# Shaping a minibinder against a stress-response A/B barrel protein

The starting design is a helical minibinder of 94 residues, set against a stress-response A/B barrel domain-containing protein from Halioxenophilus aromaticivorans.

Target sequence: MLEVSELMIKHVVLLRFKTDASKQSIEEFVAEVSELKAKIDVVQHFDHGAAATINTGKFDYGVVAEFASAEDYSRYIEHPAHLALAGKMGGLIDDAASLQFDC

Starting binder sequence: QTRAEAFLEAAKGAAEYAEMAAHYGGVYGVDVDDPLRFVKLASEAELANKGITVDLTPYSEELEEIIELYRLSEEAQREADRRLEALAERVLSQ

Structure prediction before any mutation:
């Protein structure tokens, strides 16, 4: 019998960097992404990385995160560490896609 | 980096993100329903990472006007690009 109250949330983000974004700015961004799991305790699964050499899509960077509930996802989105990173994205990113789903 | 430069970098980045999210409909899983609130919180958080504590709440009306200027600037740039592309096609097709 399936227990209804324990749906997880998966959050997927794909990013494309501006062609004129500096290598240093991108490296700083990636370092900040790498720190999110340690700074935000509601994150249960967290993978991220630059597009692999086999990539045929238009995006340069991916983030996959998992949360125990929609409430925990909201805490991640509003967390100061995530807000600072989101604000920094405005100067670095020219396209993105995202999806959140129950799993 | 000076404190003023850090402030401008943080606020401009947040305003640009809010415009992009509104234009593309919540691109990063963050729905920017309230651009003013987002720009305030994101800017304060980014500055805090640099050891700079500010509270933008007293300046909300002025910040909102600044955010609107960034939106208009992005719109103007997109229009200029569209017009230049059209001109290039006409010039190069001769």
């Amino acid at each position: 019998m399936l227990e209804v109250s324990e749906l997880m949330i998966k959050h997927v983000v794909l990013l494309r960097f501006k062609t004129d974004a500096s290598k240093q700015s991108i490296e700083e961004f990636v370092a900040e992404v790498s720190e999110l799991k340690a700074k935000i305790d509601v994150v249960q699964h967290f993978d991220h990385g630059a597009a692999a050499t086999i990539n045929t899509g238009k995006f340069d960077y991916g983030v996959v995160a998992e949360f125990a509930s929609a409430e925990d996802y909201s805490r991640y989105i509003e967390h100061p560490a995530h807000l600072a990173l989101a604000g920094k994205m405005g100067g670095l990113i020219d396209d993105a896609a995202s999806l959140q789903f129950d799993c | 980096q000076t404190r003023a430069e850090a402030f401008l970098e943080a606020a401009k980045g947040a305003a640009e993100y809010a415009e992009m999210a509104a234009h593309y409909g919540g691109v990063y899983g963050v729905d920017v329903d309230d651009p003013l609130r987002f720009v305030k919180l994101a800017s304060e958080a980014e500055l805090a990472n640099k050891g700079i504590t500010v509270d933008l709440t007293p300046y909300s009306e002025e910040l909102e006007e600044i955010i609107e200027l960034y939106r208009l600037s992005e719109e103007a740039q997109r229009e200029a690009d569209r017009r230049l592309e059209a001109l290039a096609e006409r010039v190069l097709s001769q």

The binder's first two helices lie along a helical stretch of the target. From helix 1, Glu16 meets target Gly90 and Tyr17 rests on Ala86 and Met89. From helix 2, Phe38, Ala42, Ala45 and Glu46 cover target Pro80, Leu83, Ala84 and Ala86, while Arg37 forms a salt bridge with Glu78. The loop between them brings Val27 and Tyr28 to a target strand at Ala96.

All structures and binding effects here are computed, reflecting a prediction model's judgment of the interface rather than any measurement. Each mutant carries one or two swaps in the binder and is compared with the working design, the best one so far.

## Helix 1 and the surface around target Gly90

What happens when Tyr17 is swapped to Thr? Computed binding goes up sharply. Tyrosine lay against target Ala86 and Met89, whereas threonine keeps the Ala86 contact and hydrogen-bonds to the backbone of Ala86, Gly87 and Gly90. Binder Tyr24 also gains a hydrogen bond to the backbone of target Asp94. A short hydroxyl side chain probably suits this spot because glycines leave the target's backbone accessible. Thr17 enters the working design.

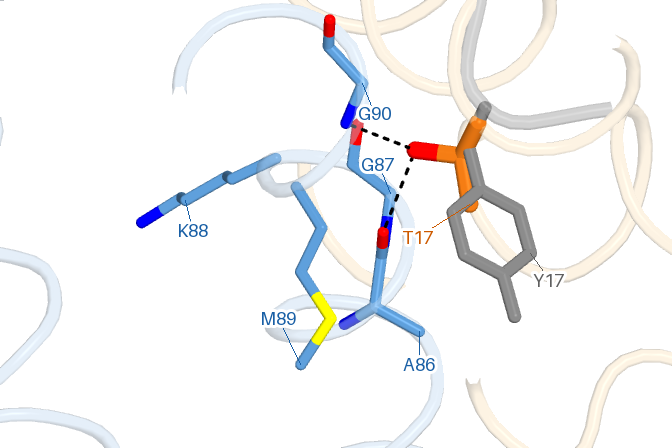
Tyr17 to Thr beside target Ala86, Gly87, Met89 and Gly90, with the old side chain gray, the new one orange and target residues blue. Each close-up shows one of several predicted models, with close polar atoms joined by dashes; the description keeps to bonds found in a majority of the models.

How does a mutant with Met20 to Arg and Glu64 to Gln fare? It is more likely to bind, by the model. Methionine touched target Gly90, Ile93 and Asp94, while arginine only grazes Gly90. Position 64, in helix 3, has no lasting target contact either way. Binder Leu41 now reaches target Leu83, but the contacts do not clearly explain the gain or assign it to either swap. Both are kept.

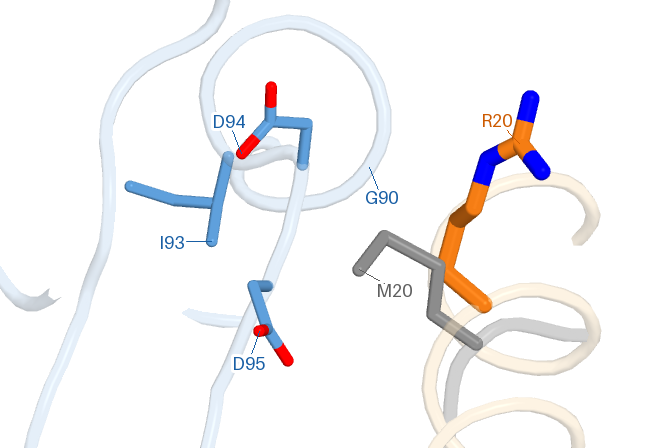
Met20 to Arg near target Gly90, Ile93, Asp94 and Asp95.

## The two helices and target Leu83

What does Leu41 to Ile do in helix 2? This swap is expected to reduce affinity greatly. Both side chains touch target Leu83, so the contacts offer no explanation. Isoleucine branches closer to the backbone and may fit this helical position less well. Leu41 stays.

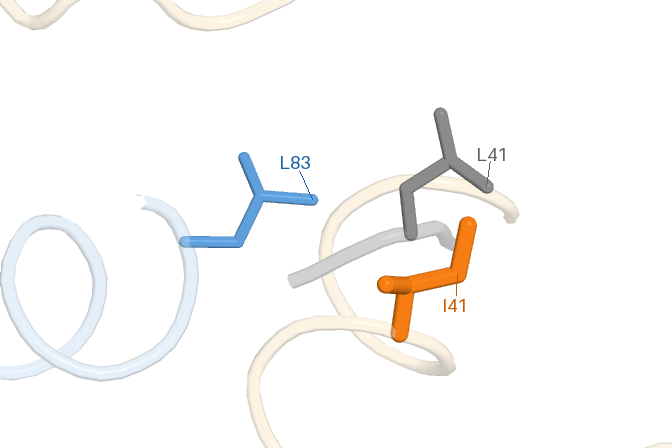
Leu41 to Ile next to target Leu83.

What comes of Ala4 to Lys, near the start of helix 1? Computed binding goes up. Neither residue holds a steady contact with the target, but binder Glu16 gains a salt bridge to target Lys18. Any benefit is presumably indirect, perhaps through overall charge or a small shift in placement. Lys4 is carried forward.

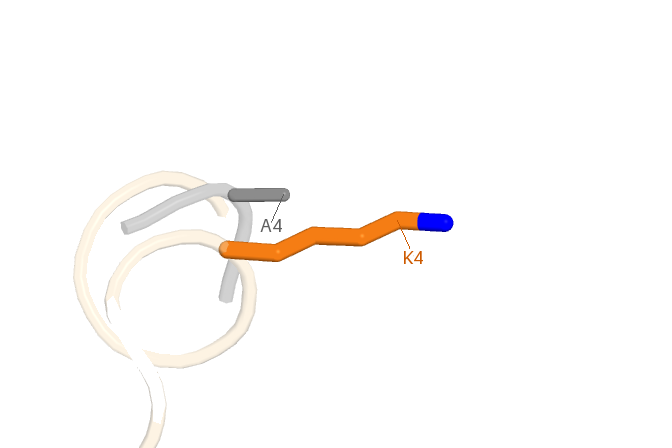
Ala4 to Lys, with no target residue close enough to be drawn.

What if Ala14 to Gln is paired with Leu41 to Lys? The mutant is far less likely to bind, by the model, which cannot place it reliably on the target. Ala14 shared a backbone-to-backbone hydrogen bond with target Gly87, and Leu41 leaned on target Leu83. Glutamine might crowd that close approach, and lysine would put charge beside a hydrophobic residue, but their effects cannot be separated. Neither is kept.

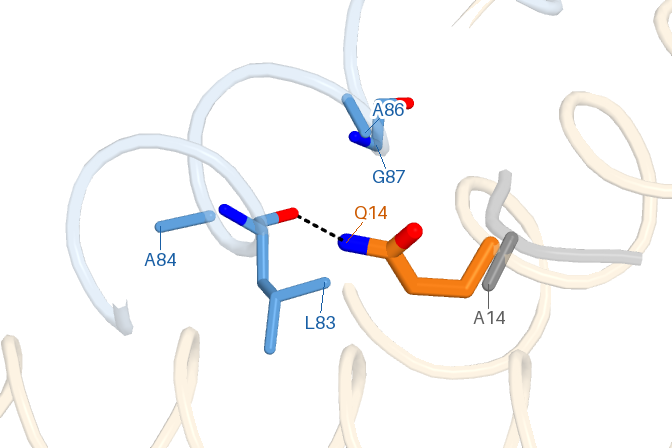
Ala14 to Gln near target Leu83, Ala84, Ala86 and Gly87.

## The loop and the target strand

How does the loop respond to Gly26 to Leu? Computed binding goes down. Glycine only brushed target Ser98, and leucine settles against Asp95. Binder Arg20 gains a hydrogen bond to the backbone of target Gly90 but comes near the like-charged Lys18. Meanwhile, Thr17 loses its hydrogen bond to the backbone of target Met89, and Tyr24 loses those to Ile93 and Asp94. The loop may need glycine's flexibility to seat its neighbors. Gly26 remains.

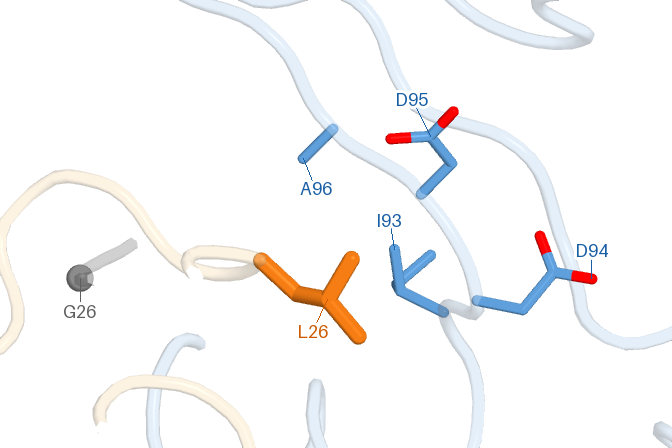
Gly26 to Leu near target Ile93, Asp94, Asp95 and Ala96, with the old binder laid onto the new pose.

What is the effect of Glu16 to Gln together with Val27 to Ile? The pair is expected to reduce affinity by a wide margin. Gln16 still touches target Gly90 but, being neutral, gives up the salt bridge to Lys18. Ile27 adds target Met89 to valine's contacts with Ala96 and Ala97. Binder Thr17 and Tyr24 shift, losing hydrogen bonds to the backbone of target Met89 and Ile93, respectively. Either swap could be responsible, and both are dropped.

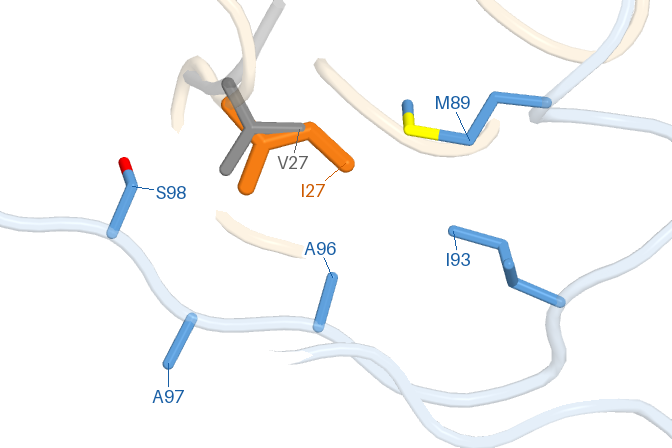
Val27 to Ile among target Met89, Ile93, Ala96, Ala97 and Ser98.

## Target Leu83 to Lys88

What follows from Gly13 to Lys and Glu46 to Phe? Computed binding drops steeply. Gly13 skimmed target Gly87, while Lys13 presses against Lys88, another positive residue. Phe46 also touches target Lys88, but loses glutamate's salt bridge to it and the contact with Ala84. Hydrogen bonds from binder Thr17 to target Met89 and from Tyr24 to Ile93 go too. The charge change around Lys88 may outweigh relief from Glu46's closeness to target Glu32, though neither swap is tested alone. The working design is unchanged.

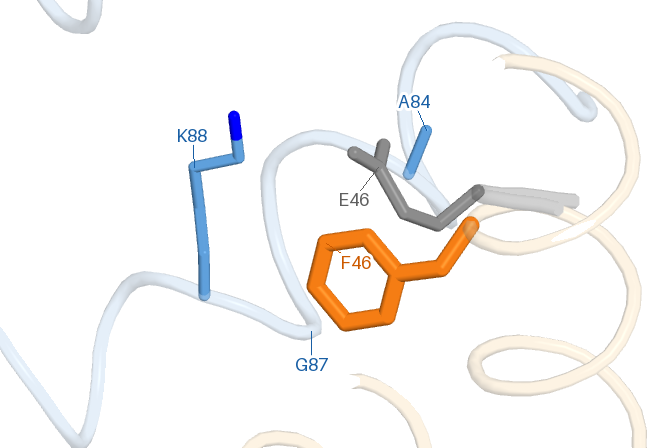
Glu46 to Phe beside target Ala84, Gly87 and Lys88.

What about Ala42 to Ser? By the model, this mutant is less likely to bind. Alanine lightly touched target Leu83, Ala84 and Gly87. Serine sits against Leu83 and hydrogen-bonds to its backbone. Despite small contact gains elsewhere, binder Glu16 loses its salt bridge, and Thr17 and Tyr24 lose their bonds to target Met89 and Ile93. In this setting, the new bond seems not to repay those losses, so Ala42 stays.

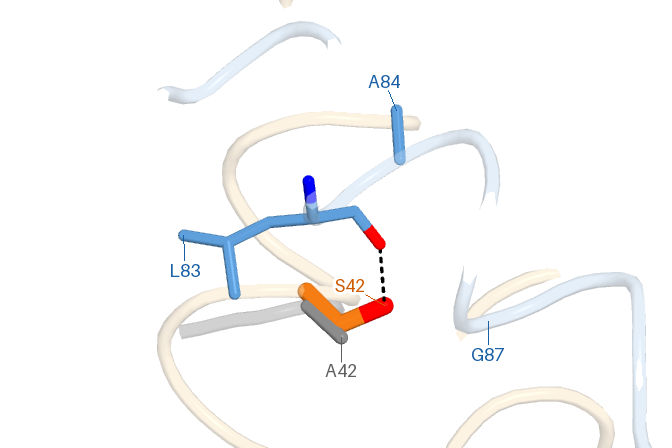
Ala42 to Ser beside target Leu83, Ala84 and Gly87.

## The loop and the patch around target Met89

Where do Tyr28 to Trp and Glu74 to Pro lead? Together they are expected to enhance affinity. Tyrosine reached target Leu15 and Met89, and tryptophan extends that coverage to Ala86, Ile93 and Ala96. Position 74, in helix 4, has no stable target contact before or after. The gain comes despite binder Glu16 losing its salt bridge and Phe38 losing touch with target Gly87. A larger ring filling a hydrophobic patch is a plausible reason, but Pro74 may contribute. Both join the working design.

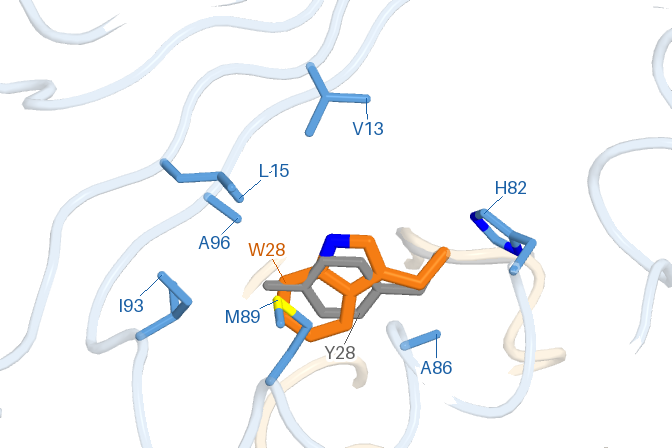
Tyr28 to Trp among target Val13, Leu15, His82, Ala86, Met89, Ile93 and Ala96.

How does Val27 to Ile behave alongside Ala42 to Val? Computed binding falls a long way, and the model finds no dependable arrangement for the complex. Val27 had glancing contact with target Ala96, Ala97 and Ser98, and Ala42 rested on Leu83. Both swaps add bulk, possibly more than these sites allow, but neither can be singled out. Both are discarded.

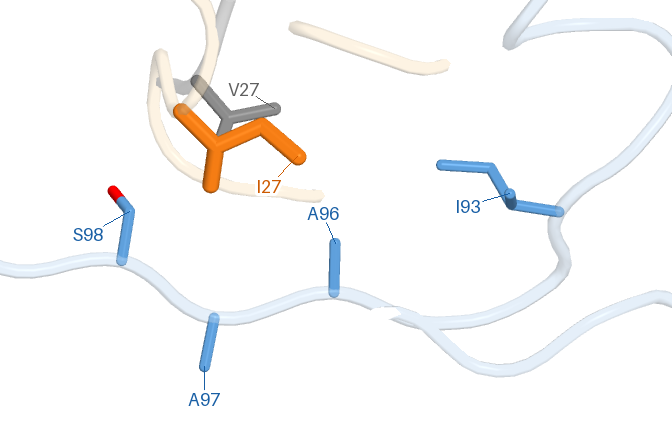
Val27 to Ile near target Ile93, Ala96, Ala97 and Ser98.

## Position 42 and target Leu83

What results from Glu16 to Leu with Ala42 to Ser? Computed binding is about level. Leucine touches target Gly90 as glutamate did, and there is now no salt bridge at position 16 to lose. Serine keeps alanine's contact with target Leu83 and adds a hydrogen bond to its backbone. With no clear gain, neither is adopted.

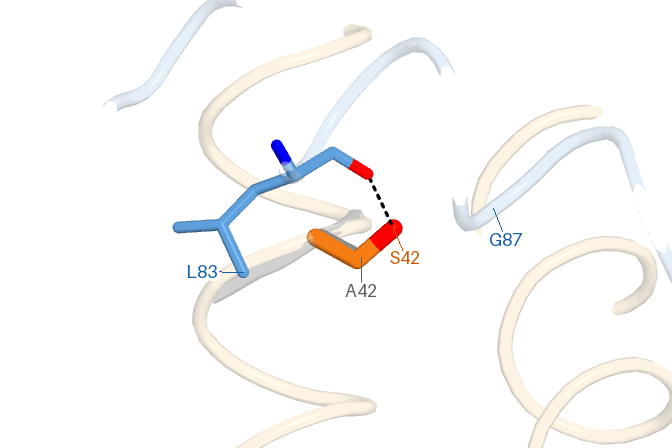
Ala42 to Ser next to target Leu83 and Gly87.

And Gly26 to Leu with Ala42 to Ser? The model rates this mutant much less likely to bind and leaves its position uncertain. Beforehand, Gly26 grazed target Ser98 and Ala42 met Leu83. Each swap lowered computed binding in an earlier working design, so either or both could matter. The pair is set aside.

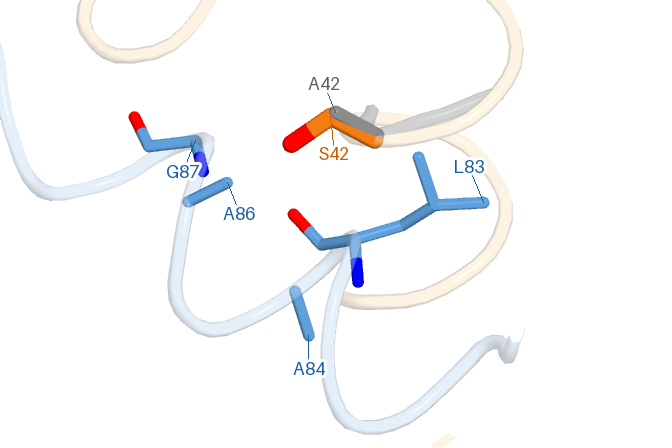
Ala42 to Ser near target Leu83, Ala84, Ala86 and Gly87, with the mutant laid onto the earlier design's pose.

What does Ala42 to Ser do alone, now that Trp28 and Pro74 are present? Expected affinity hardly moves. Serine again adds a hydrogen bond to the backbone of target Leu83, while binder Glu46 loses its salt bridge to Lys88. Serine's effect thus appears to depend on the surrounding design. Its neutrality here also points to Leu26, or the combination, as the problem in the previous mutant. Ala42 is retained.

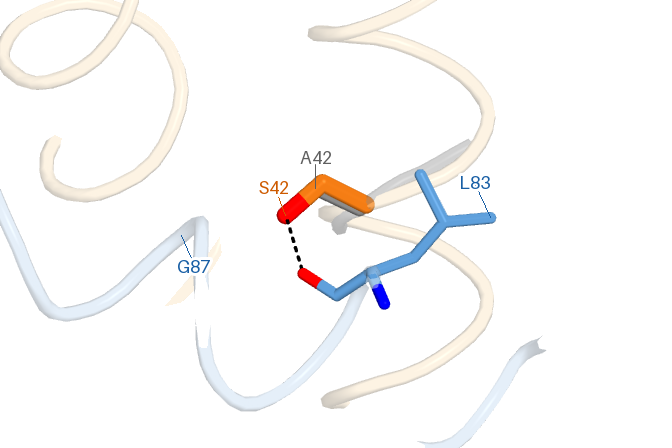
Ala42 to Ser on its own, beside target Leu83 and Gly87.

## Helix 1 and the loop

What happens with Thr17 to Asn and Val30 to Arg? A large reduction in affinity is expected, with no trustworthy placement of the binder. Thr17 hydrogen-bonded to the backbone of target Ala86, Gly87, Met89 and Gly90, whereas Val30 had no persistent target contact. Asparagine is also polar, but its longer, flat amide may not reproduce that geometry. Arg30 could share the blame, and neither swap is kept.

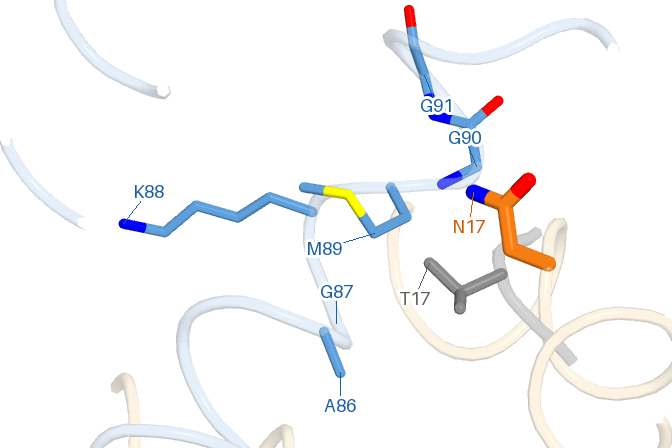
Thr17 to Asn near target Ala86 through Gly91, with the mutant laid onto the earlier design's pose.

How does Val27 to Arg turn out? Computed binding goes down. Like valine, arginine only brushes target Ala96, Ala97 and Ser98. Binder Val30 gains contact with target Ala86, but Thr17 loses its Gly87 contact and its bond to Met89, and Tyr24 loses its bond to Asp94. The longer side chain may unsettle the loop without finding a partner. Val27 stays.

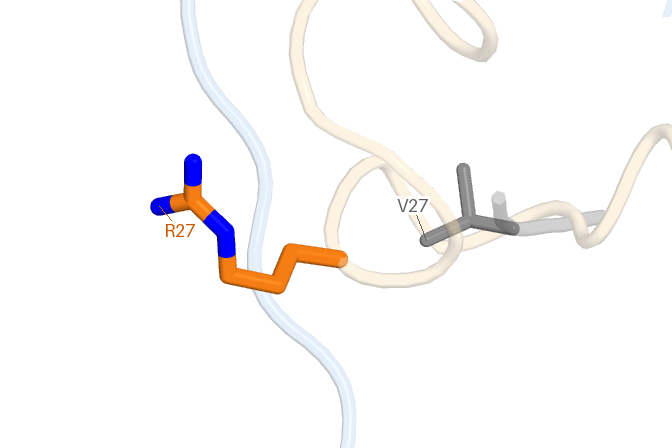
Val27 to Arg, with the old binder laid onto the new pose and no target residue close enough to be drawn.

## The whole interface

The best design overall carries Lys4, Thr17, Arg20, Trp28, Gln64 and Pro74. Its computed binding is far above that of the start, and the model is confident in its interface.

Final binder sequence: QTRKEAFLEAAKGAAETAERAAHYGGVWGVDVDDPLRFVKLASEAELANKGITVDLTPYSEELQEIIELYRLSPEAQREADRRLEALAERVLSQ

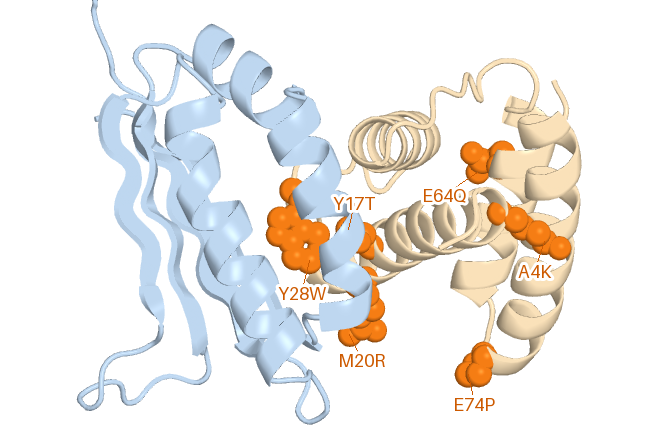
The final complex, with the target pale blue, the binder pale orange and side chains that differ from the start as orange spheres.

The predictions favor a binder that hydrogen-bonds to this target's exposed backbone. Binder position 17 is best served by a short hydroxyl side chain, threonine, facing target Ala86, Gly87, Met89 and Gly90. Ala14 approaches target Gly87 backbone to backbone, and Tyr24 bonds along Ile93 to Asp95. Losses of Thr17 and Tyr24 bonds recur among mutants with lower computed binding.

Around those bonds, the model favors closely fitted hydrophobic groups. A large aromatic at binder position 28 appears to suit the patch formed by target Leu15, Ala86, Met89, Ile93 and Ala96. On helix 2, Phe38 and the small Ala42 and Ala45 cover target Pro80 to Ala86, leucine is preferred to isoleucine at 41, and acidic Glu46 complements target Lys88.

The predictions argue against enlarging binder Gly26 or Val27 and show no benefit from serine at 42. Less certainly, since these swaps came in pairs, they discourage bulk at 13, 14 and 42, positive charge at 41, and losing the negative charge that faces target Lys88.